Side-chain replacements in a minibinder against amicyanin

The target was amicyanin from Alphaproteobacteria: MKDFARRAGFLITFAVAGAVSASAGERVRISINDLDFAPSSVTVHLGDIVEWTNKDIVEHTATARNGAFDVTTPKGKPATARMTVVGRTEYFCRLHPNMVGVIDVVK

The starting design was a 92-residue minibinder: MSKKEFVKKAREASKKSKIKNPKIKKVLDDAVDAVKDAKDEKEFNKALDKIEKELPSPKVKSMVQSLKKQGPKQNYKMFLDYFKLLYKKYGQ

In silico complex, binder last:
């Protein structure tokens, strides 16, 4: 009589060594002071959150040349953007175009 | 931003500045007037050169270079921001 096949469901169990959990991106901080982004170059991972803290008495922006982000930093207030595009991202302040920075986004 | 609004706000920044050296304050106040009164690129660049000559620093040099590249095309918001930062810098 057949029917071991009805009871022999093949269970494919992936034992993942080390649980894979979704984690929030890390928070990476950049200061704005005296018309400079400090540090002027950072490396972050895809999904990280970059936070700009404006210590100047004037407004700034952090504006990616590739369009990945454009955030305004009012006087004395932080602004954030999540890094969603892998690669070297050049950015600048639209209000003060000689203010430049780089974010290298890696996986 | 209008020229009138630029001058008004730059003069407010001067009055509120903590600059104790009257020569430095005069250099900045004269520069606001020179930028306001510049008729062409030559006069504009001359006004900026005087700022750099009297207040030499890497940051002032960078500001002057940025303003020269922008030119005298009536970007008074950018001019005001730079003057505000200068008044604060030399009042510390």
């Amino acid at each position: 009589m057949k029917d071991f096949a009805r009871r022999a469901g093949f269970l494919i169990t992936f034992a993942v060594a080390g649980a894979v959990s979704a984690s929030a991106g890390e928070r990476v901080r950049i200061s704005i002071n005296d018309l400079d982004f400090a540090p002027s170059s950072v490396t972050v991972h895809l999904g990280d959150i970059v936070e700009w803290t404006n210590k100047d008495i004037v407004e700034h922006t952090a504006t990616a040349r590739n369009g990945a982000f454009d955030v305004t930093t009012p006087k004395g207030k932080p602004a954030t953007a999540r890094m969603t595009v892998v690669g070297r991202t050049e950015y600048f302040c639209r209000l003060h175009p000689n203010m430049v920075g780089v974010i290298d986004v890696v996986k | 931003m209008s020229k009138k609004e630029f001058v008004k706000k730059a003069r407010e920044a001067s009055k509120k500045s903590k600059i104790k050296n009257p020569k430095i304050k005069k250099v900045l106040d004269d520069a606001v007037d020179a930028v306001k009164d510049a008729k062409d690129e030559k006069e504009f660049n001359k006004a900026l050169d005087k700022i750099e000559k009297e207040l030499p620093s890497p940051k002032v040099k960078s500001m002057v270079q940025s303003l020269k590249k922008q030119g005298p095309k009536q970007n008074y918001k950018m001019f005001l921001d730079y003057f505000k930062l200068l008044y604060k810098k030399y009042g510390q």

Nothing was tested at the bench, and all structures and effects on binding described here are a model's predictions.

The first mutant, D81Q, scored far below the starting design. Binder D81 had rested against target V58 and H96 and formed a hydrogen bond with the histidine. With glutamine there, the model could not place the binder reliably. A short, negatively charged side chain probably suited H96 better than a longer, neutral amide.

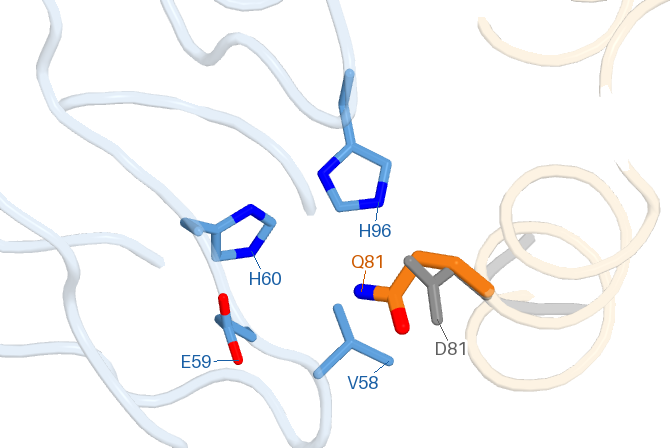
D81Q laid onto the earlier pose near target V58 and H96, with the old side chain gray, the new one orange and target residues blue. Dashes in these pictures mark polar contacts in a single prediction; some don't hold up in repeat predictions, and the text doesn't count them.

K59R came out behind in the prediction. Binder K59 had lain against target D34, hydrogen-bonded to its backbone and formed a salt bridge with target D36. Arginine kept all of this and added a salt bridge to D34, so the contacts did not explain the loss.

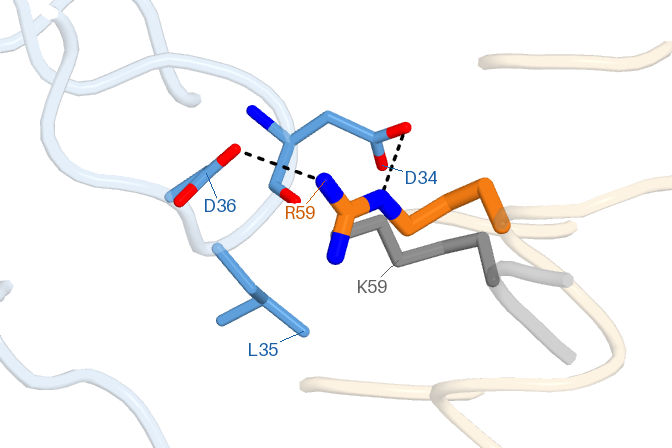
K59R beside target D34, L35 and D36.

Y82S brought a large predicted loss. The binder's tyrosine had touched target L35 and H96 and hydrogen-bonded to N98, whereas the serine mutant had no dependable binding position. Serine has a hydroxyl too, but presumably lacked the reach and broad surface of the ring.

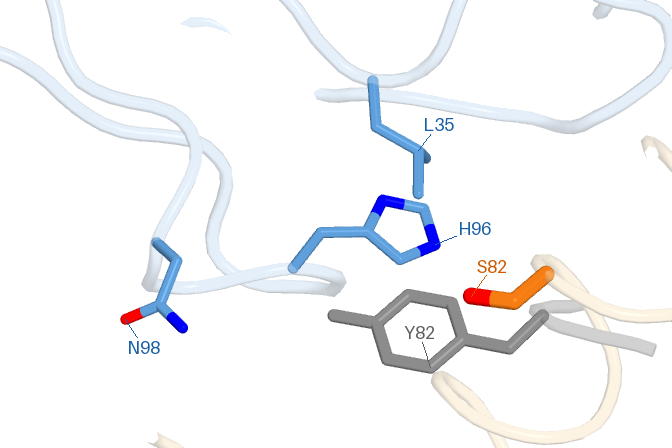
Y82S with target L35, H96 and N98.

Y82F also scored far below the starting design. Although the ring remained, it made no lasting contact with the target, and the binder shifted. Binder M63 and M78 picked up target D34 and H96 respectively, while K59 lost its backbone hydrogen bond and K84 left target V58. Taken with the serine result, this suggested that the position needed ring and hydroxyl together.

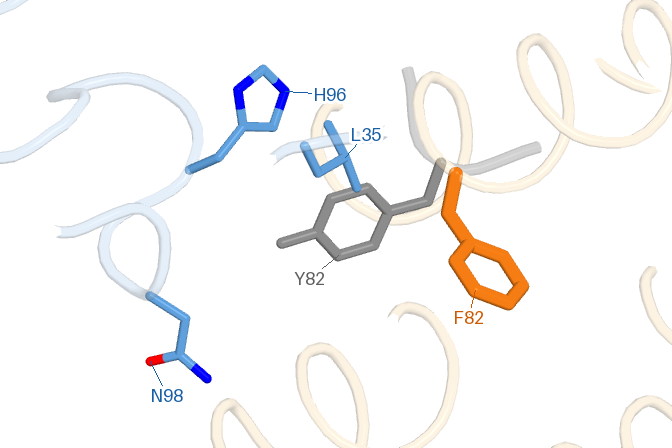
Y82F with target L35, H96 and N98.

The replacement L85F was predicted to be harmful. Binder L85 had nestled against target L35, D56 and V58, but phenylalanine met D34 and L35 instead. Some contacts appeared elsewhere, yet binder K84 and K88 lost hold of target V58 and I57. The larger ring seemed to fit this mostly nonpolar patch less well than leucine.

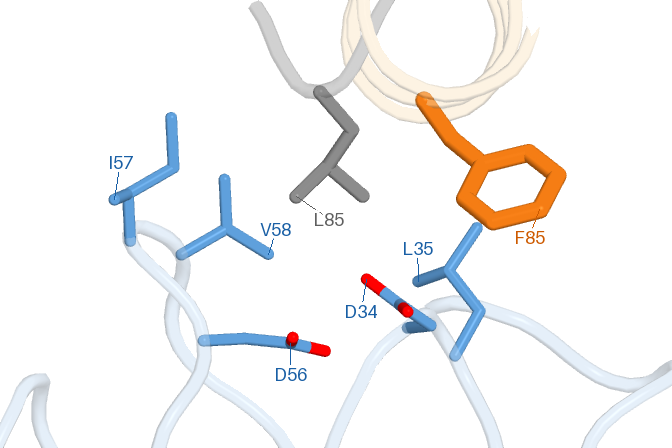
L85F among target D34, L35, D56, I57 and V58.

K59W scored level with the starting design and was not kept. Tryptophan gave up the salt bridge to target D36 but still touched and hydrogen-bonded to D34. Binder M63 also reached D34, and binder Q70 met target H96 and the backbone of N98, while L85 lost target D56. The new contacts may have made up for the missing charge.

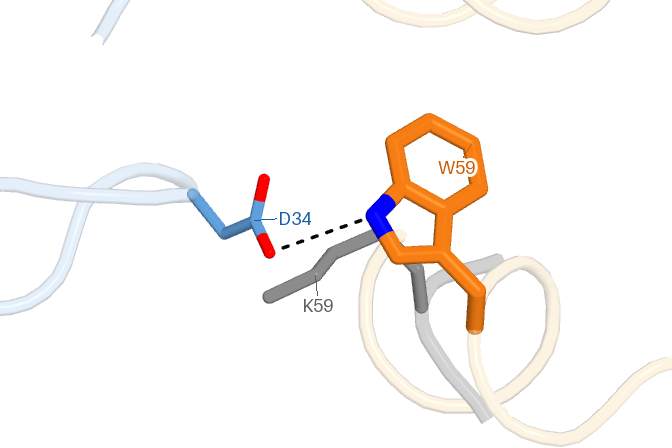
K59W beside target D34, with the old binder laid onto the new pose.

K36E, in the binder's second helix, gave a predicted gain and became the working design. Neither the lysine nor the glutamate touched the target steadily, although binder M78, in the fifth helix, now leaned on target H96. Any benefit of reversing the charge was probably indirect.

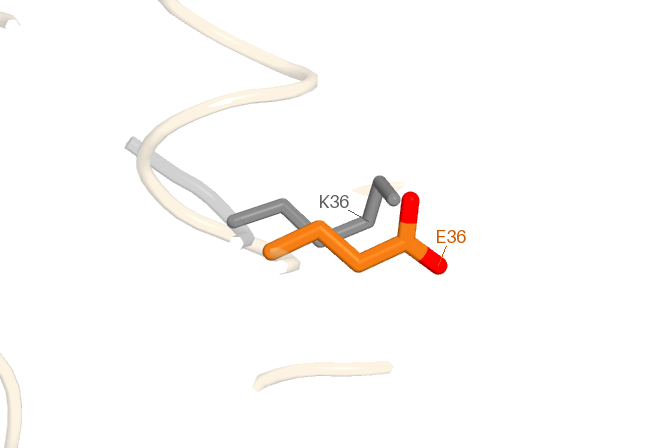
K36E in the binder, with no target residue close enough to be drawn.

The next mutant added V35I and came out ahead in the prediction, so the working design now carried V35I/K36E. This binder position also made no lasting contact with the target, before or after. Isoleucine's extra carbon may have filled space within the binder, but the interface offered no explanation.

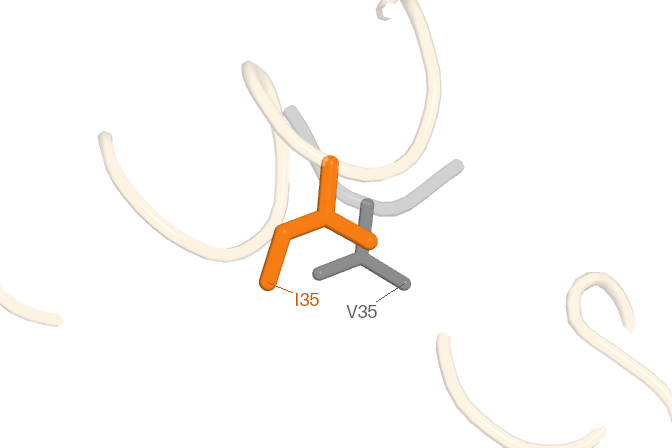
V35I in the binder, with no target residue within drawing range.

M63A scored far below the working design. Binder M63 had lain against target L35, which alanine was too short to reach. Binder K59, which in the working design also touched L35, lost that contact as well. The long, nonpolar methionine appears to have been an important part of the cover over this leucine.

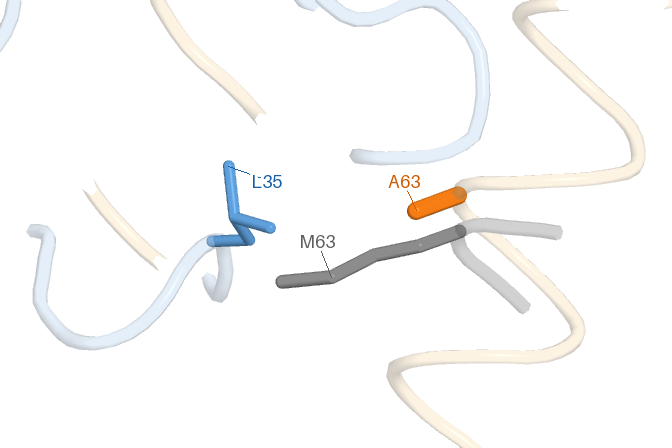
M63A opposite target L35.

K88R was predicted to be harmless but no help, and the lysine stayed. Both binder side chains rested on target I57. Such a contact probably relied on the hydrocarbon stem that the two share, leaving the form of the charged tip unimportant.

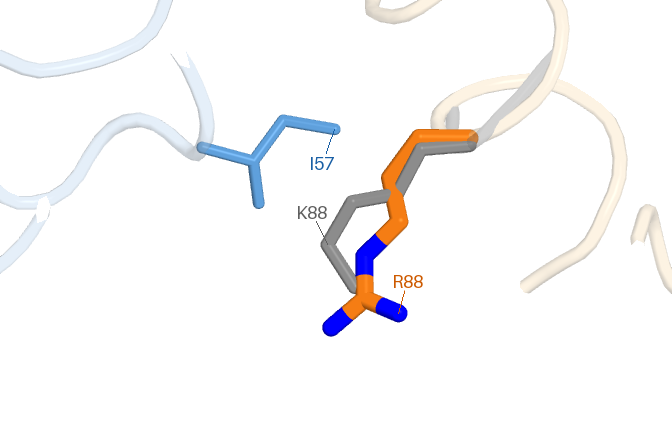
K88R next to target I57.

With L85V, the predicted loss was large. Like phenylalanine before it, valine touched target D34 and L35 and gave up D56 and V58. Binder K59 also slipped off L35. Since a larger and a smaller nonpolar side chain both fared worse, leucine's particular length and branching seemed to matter.

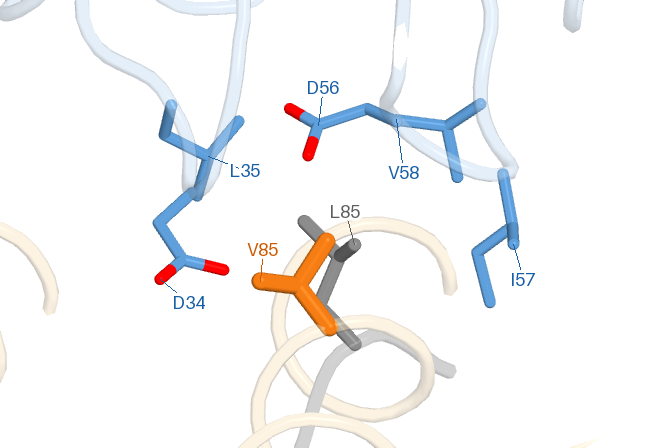
L85V among target D34, L35, D56, I57 and V58.

K73M left the prediction essentially unchanged and was not carried forward. The position lay in a binder loop, where neither lysine nor methionine held any steady contact with the target. Removing the charge there evidently mattered little.

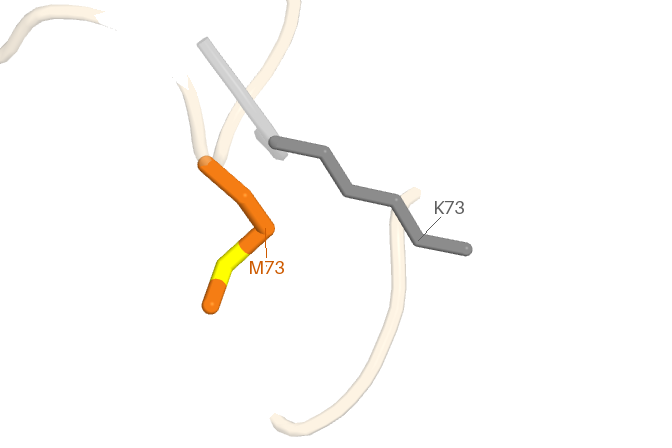
K73M in a binder loop, with no target residue near enough to be shown.

L85P came out far behind the working design in the prediction. In place of leucine's contacts with target L35, D56 and V58, the model found no reliable arrangement of the complex. Proline lacks leucine's reach and cannot donate a backbone hydrogen bond, so it may also have distorted the fifth helix, which carried much of the interface.

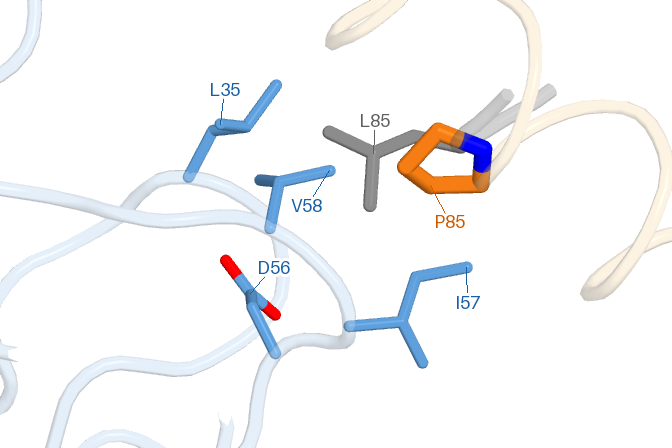
L85P with target L35, D56, I57 and V58.

M78E was predicted to be helpful and joined V35I/K36E in the working design. Binder M78 had leaned on target H96, whereas glutamate only grazed L95, H96 and P97. Binder K84, meanwhile, regained its contact with target V58. A polar residue may have suited this edge of the site and let the helix settle better, though such light contacts left the cause uncertain.

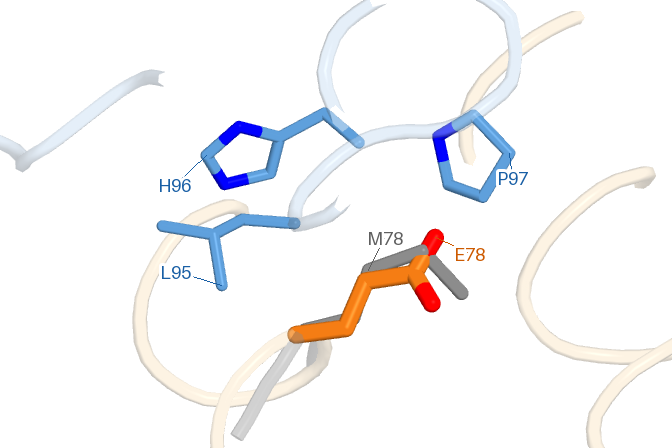
M78E near target L95, H96 and P97.

For K59Q, the model predicted a large loss. Glutamine still touched target D34, but it lost the backbone hydrogen bond and the contact with L35, and the salt bridge to D36 became a simple hydrogen bond. A new salt bridge from binder K89 to D34 did not compensate. Charge alone could not account for this position, since arginine had scored lower and tryptophan had held level. Glutamine perhaps offered neither lysine's fit between the aspartates nor tryptophan's broad surface.

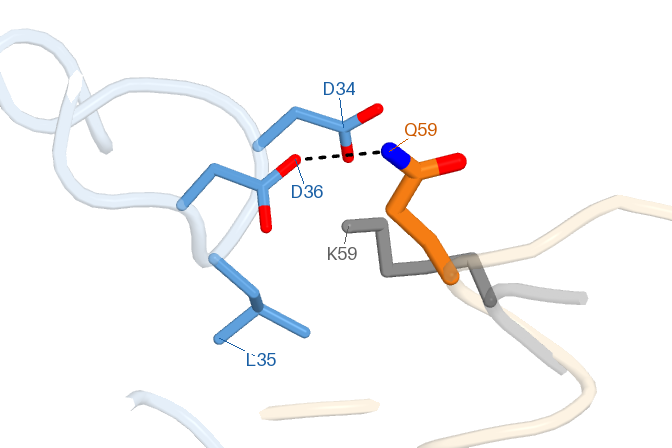
K59Q beside target D34, L35 and D36.

D81F scored far below the working design. The hydrogen bond to target H96 disappeared, and the binder docked differently, with the phenylalanine against target L35, D56, I57 and V58. Touching more residues was no advantage. As with glutamine, the likely cost was the loss of a compact, charged partner for the histidine.

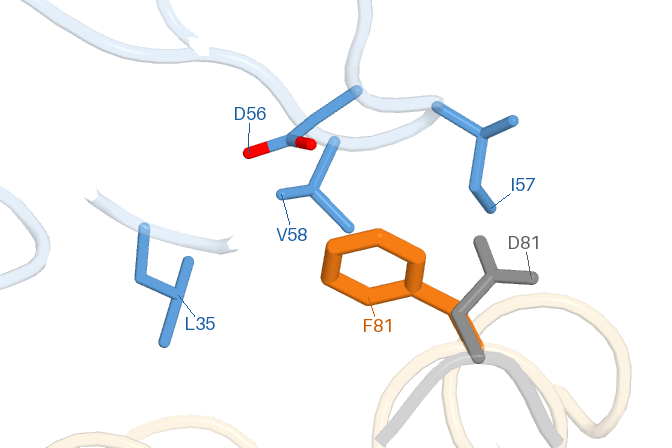
D81F against target L35, D56, I57 and V58, with the old binder laid onto the new pose.

K84E was predicted to be very harmful. Binder K84 had lain along target V58, while glutamate merely brushed I57 and V58. Its shorter stem offered less nonpolar surface, and its charge may have been unwelcome one helical turn from binder D81 and facing an acidic stretch of the target.

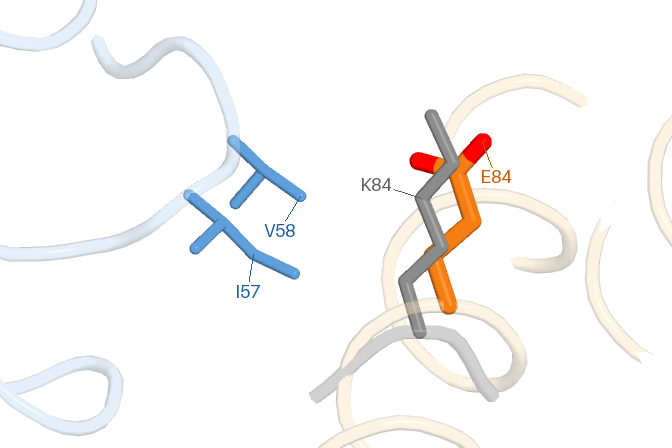
K84E near target I57 and V58.

The best design overall was V35I/K36E/M78E, which scored far above the start and had a confidently predicted interface: MSKKEFVKKAREASKKSKIKNPKIKKVLDDAVDAIEDAKDEKEFNKALDKIEKELPSPKVKSMVQSLKKQGPKQNYKEFLDYFKLLYKKYGQ

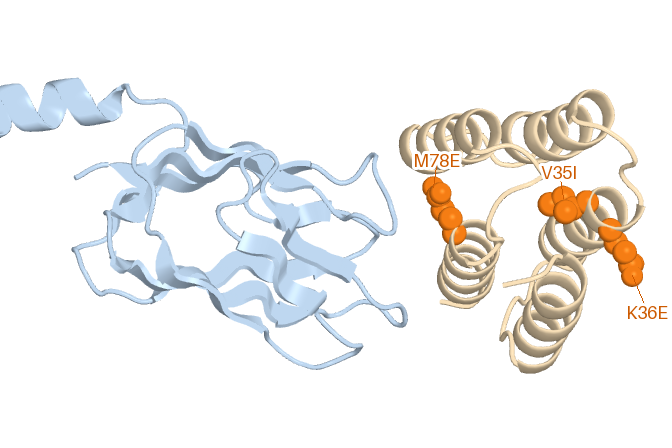
The final complex, with the target pale blue, the binder pale orange and the side chains that differ from the start as orange spheres.

Against amicyanin, the predictions favored a binder whose fourth and fifth helices cover the nonpolar loop residues L35, I57 and V58 and supply polar partners around them. Target L35 was best served by binder M63, Y82 and L85: a long nonpolar chain, an aromatic ring with its hydroxyl, and a leucine that also reached target D56 and V58. The tyrosine's hydrogen bond to target N98 was absent from the final model, where binder S62, never varied, still bonded to that residue.

Around this patch, the predictions favored aspartate at binder position 81 for target H96, and lysine at 59 for target D34 and D36, with tryptophan a tolerated alternative. They favored lysine over glutamate at 84 for target V58, and accepted lysine or arginine at 88 for target I57. The replacements to avoid were those that shortened 63, removed the ring or hydroxyl at 82, reshaped 85, took the acid from 81, reversed the charge at 84, or put glutamine or arginine at 59. The predicted gains all came from outside the main contacts, with isoleucine at binder position 35 and glutamate at 36 and 78.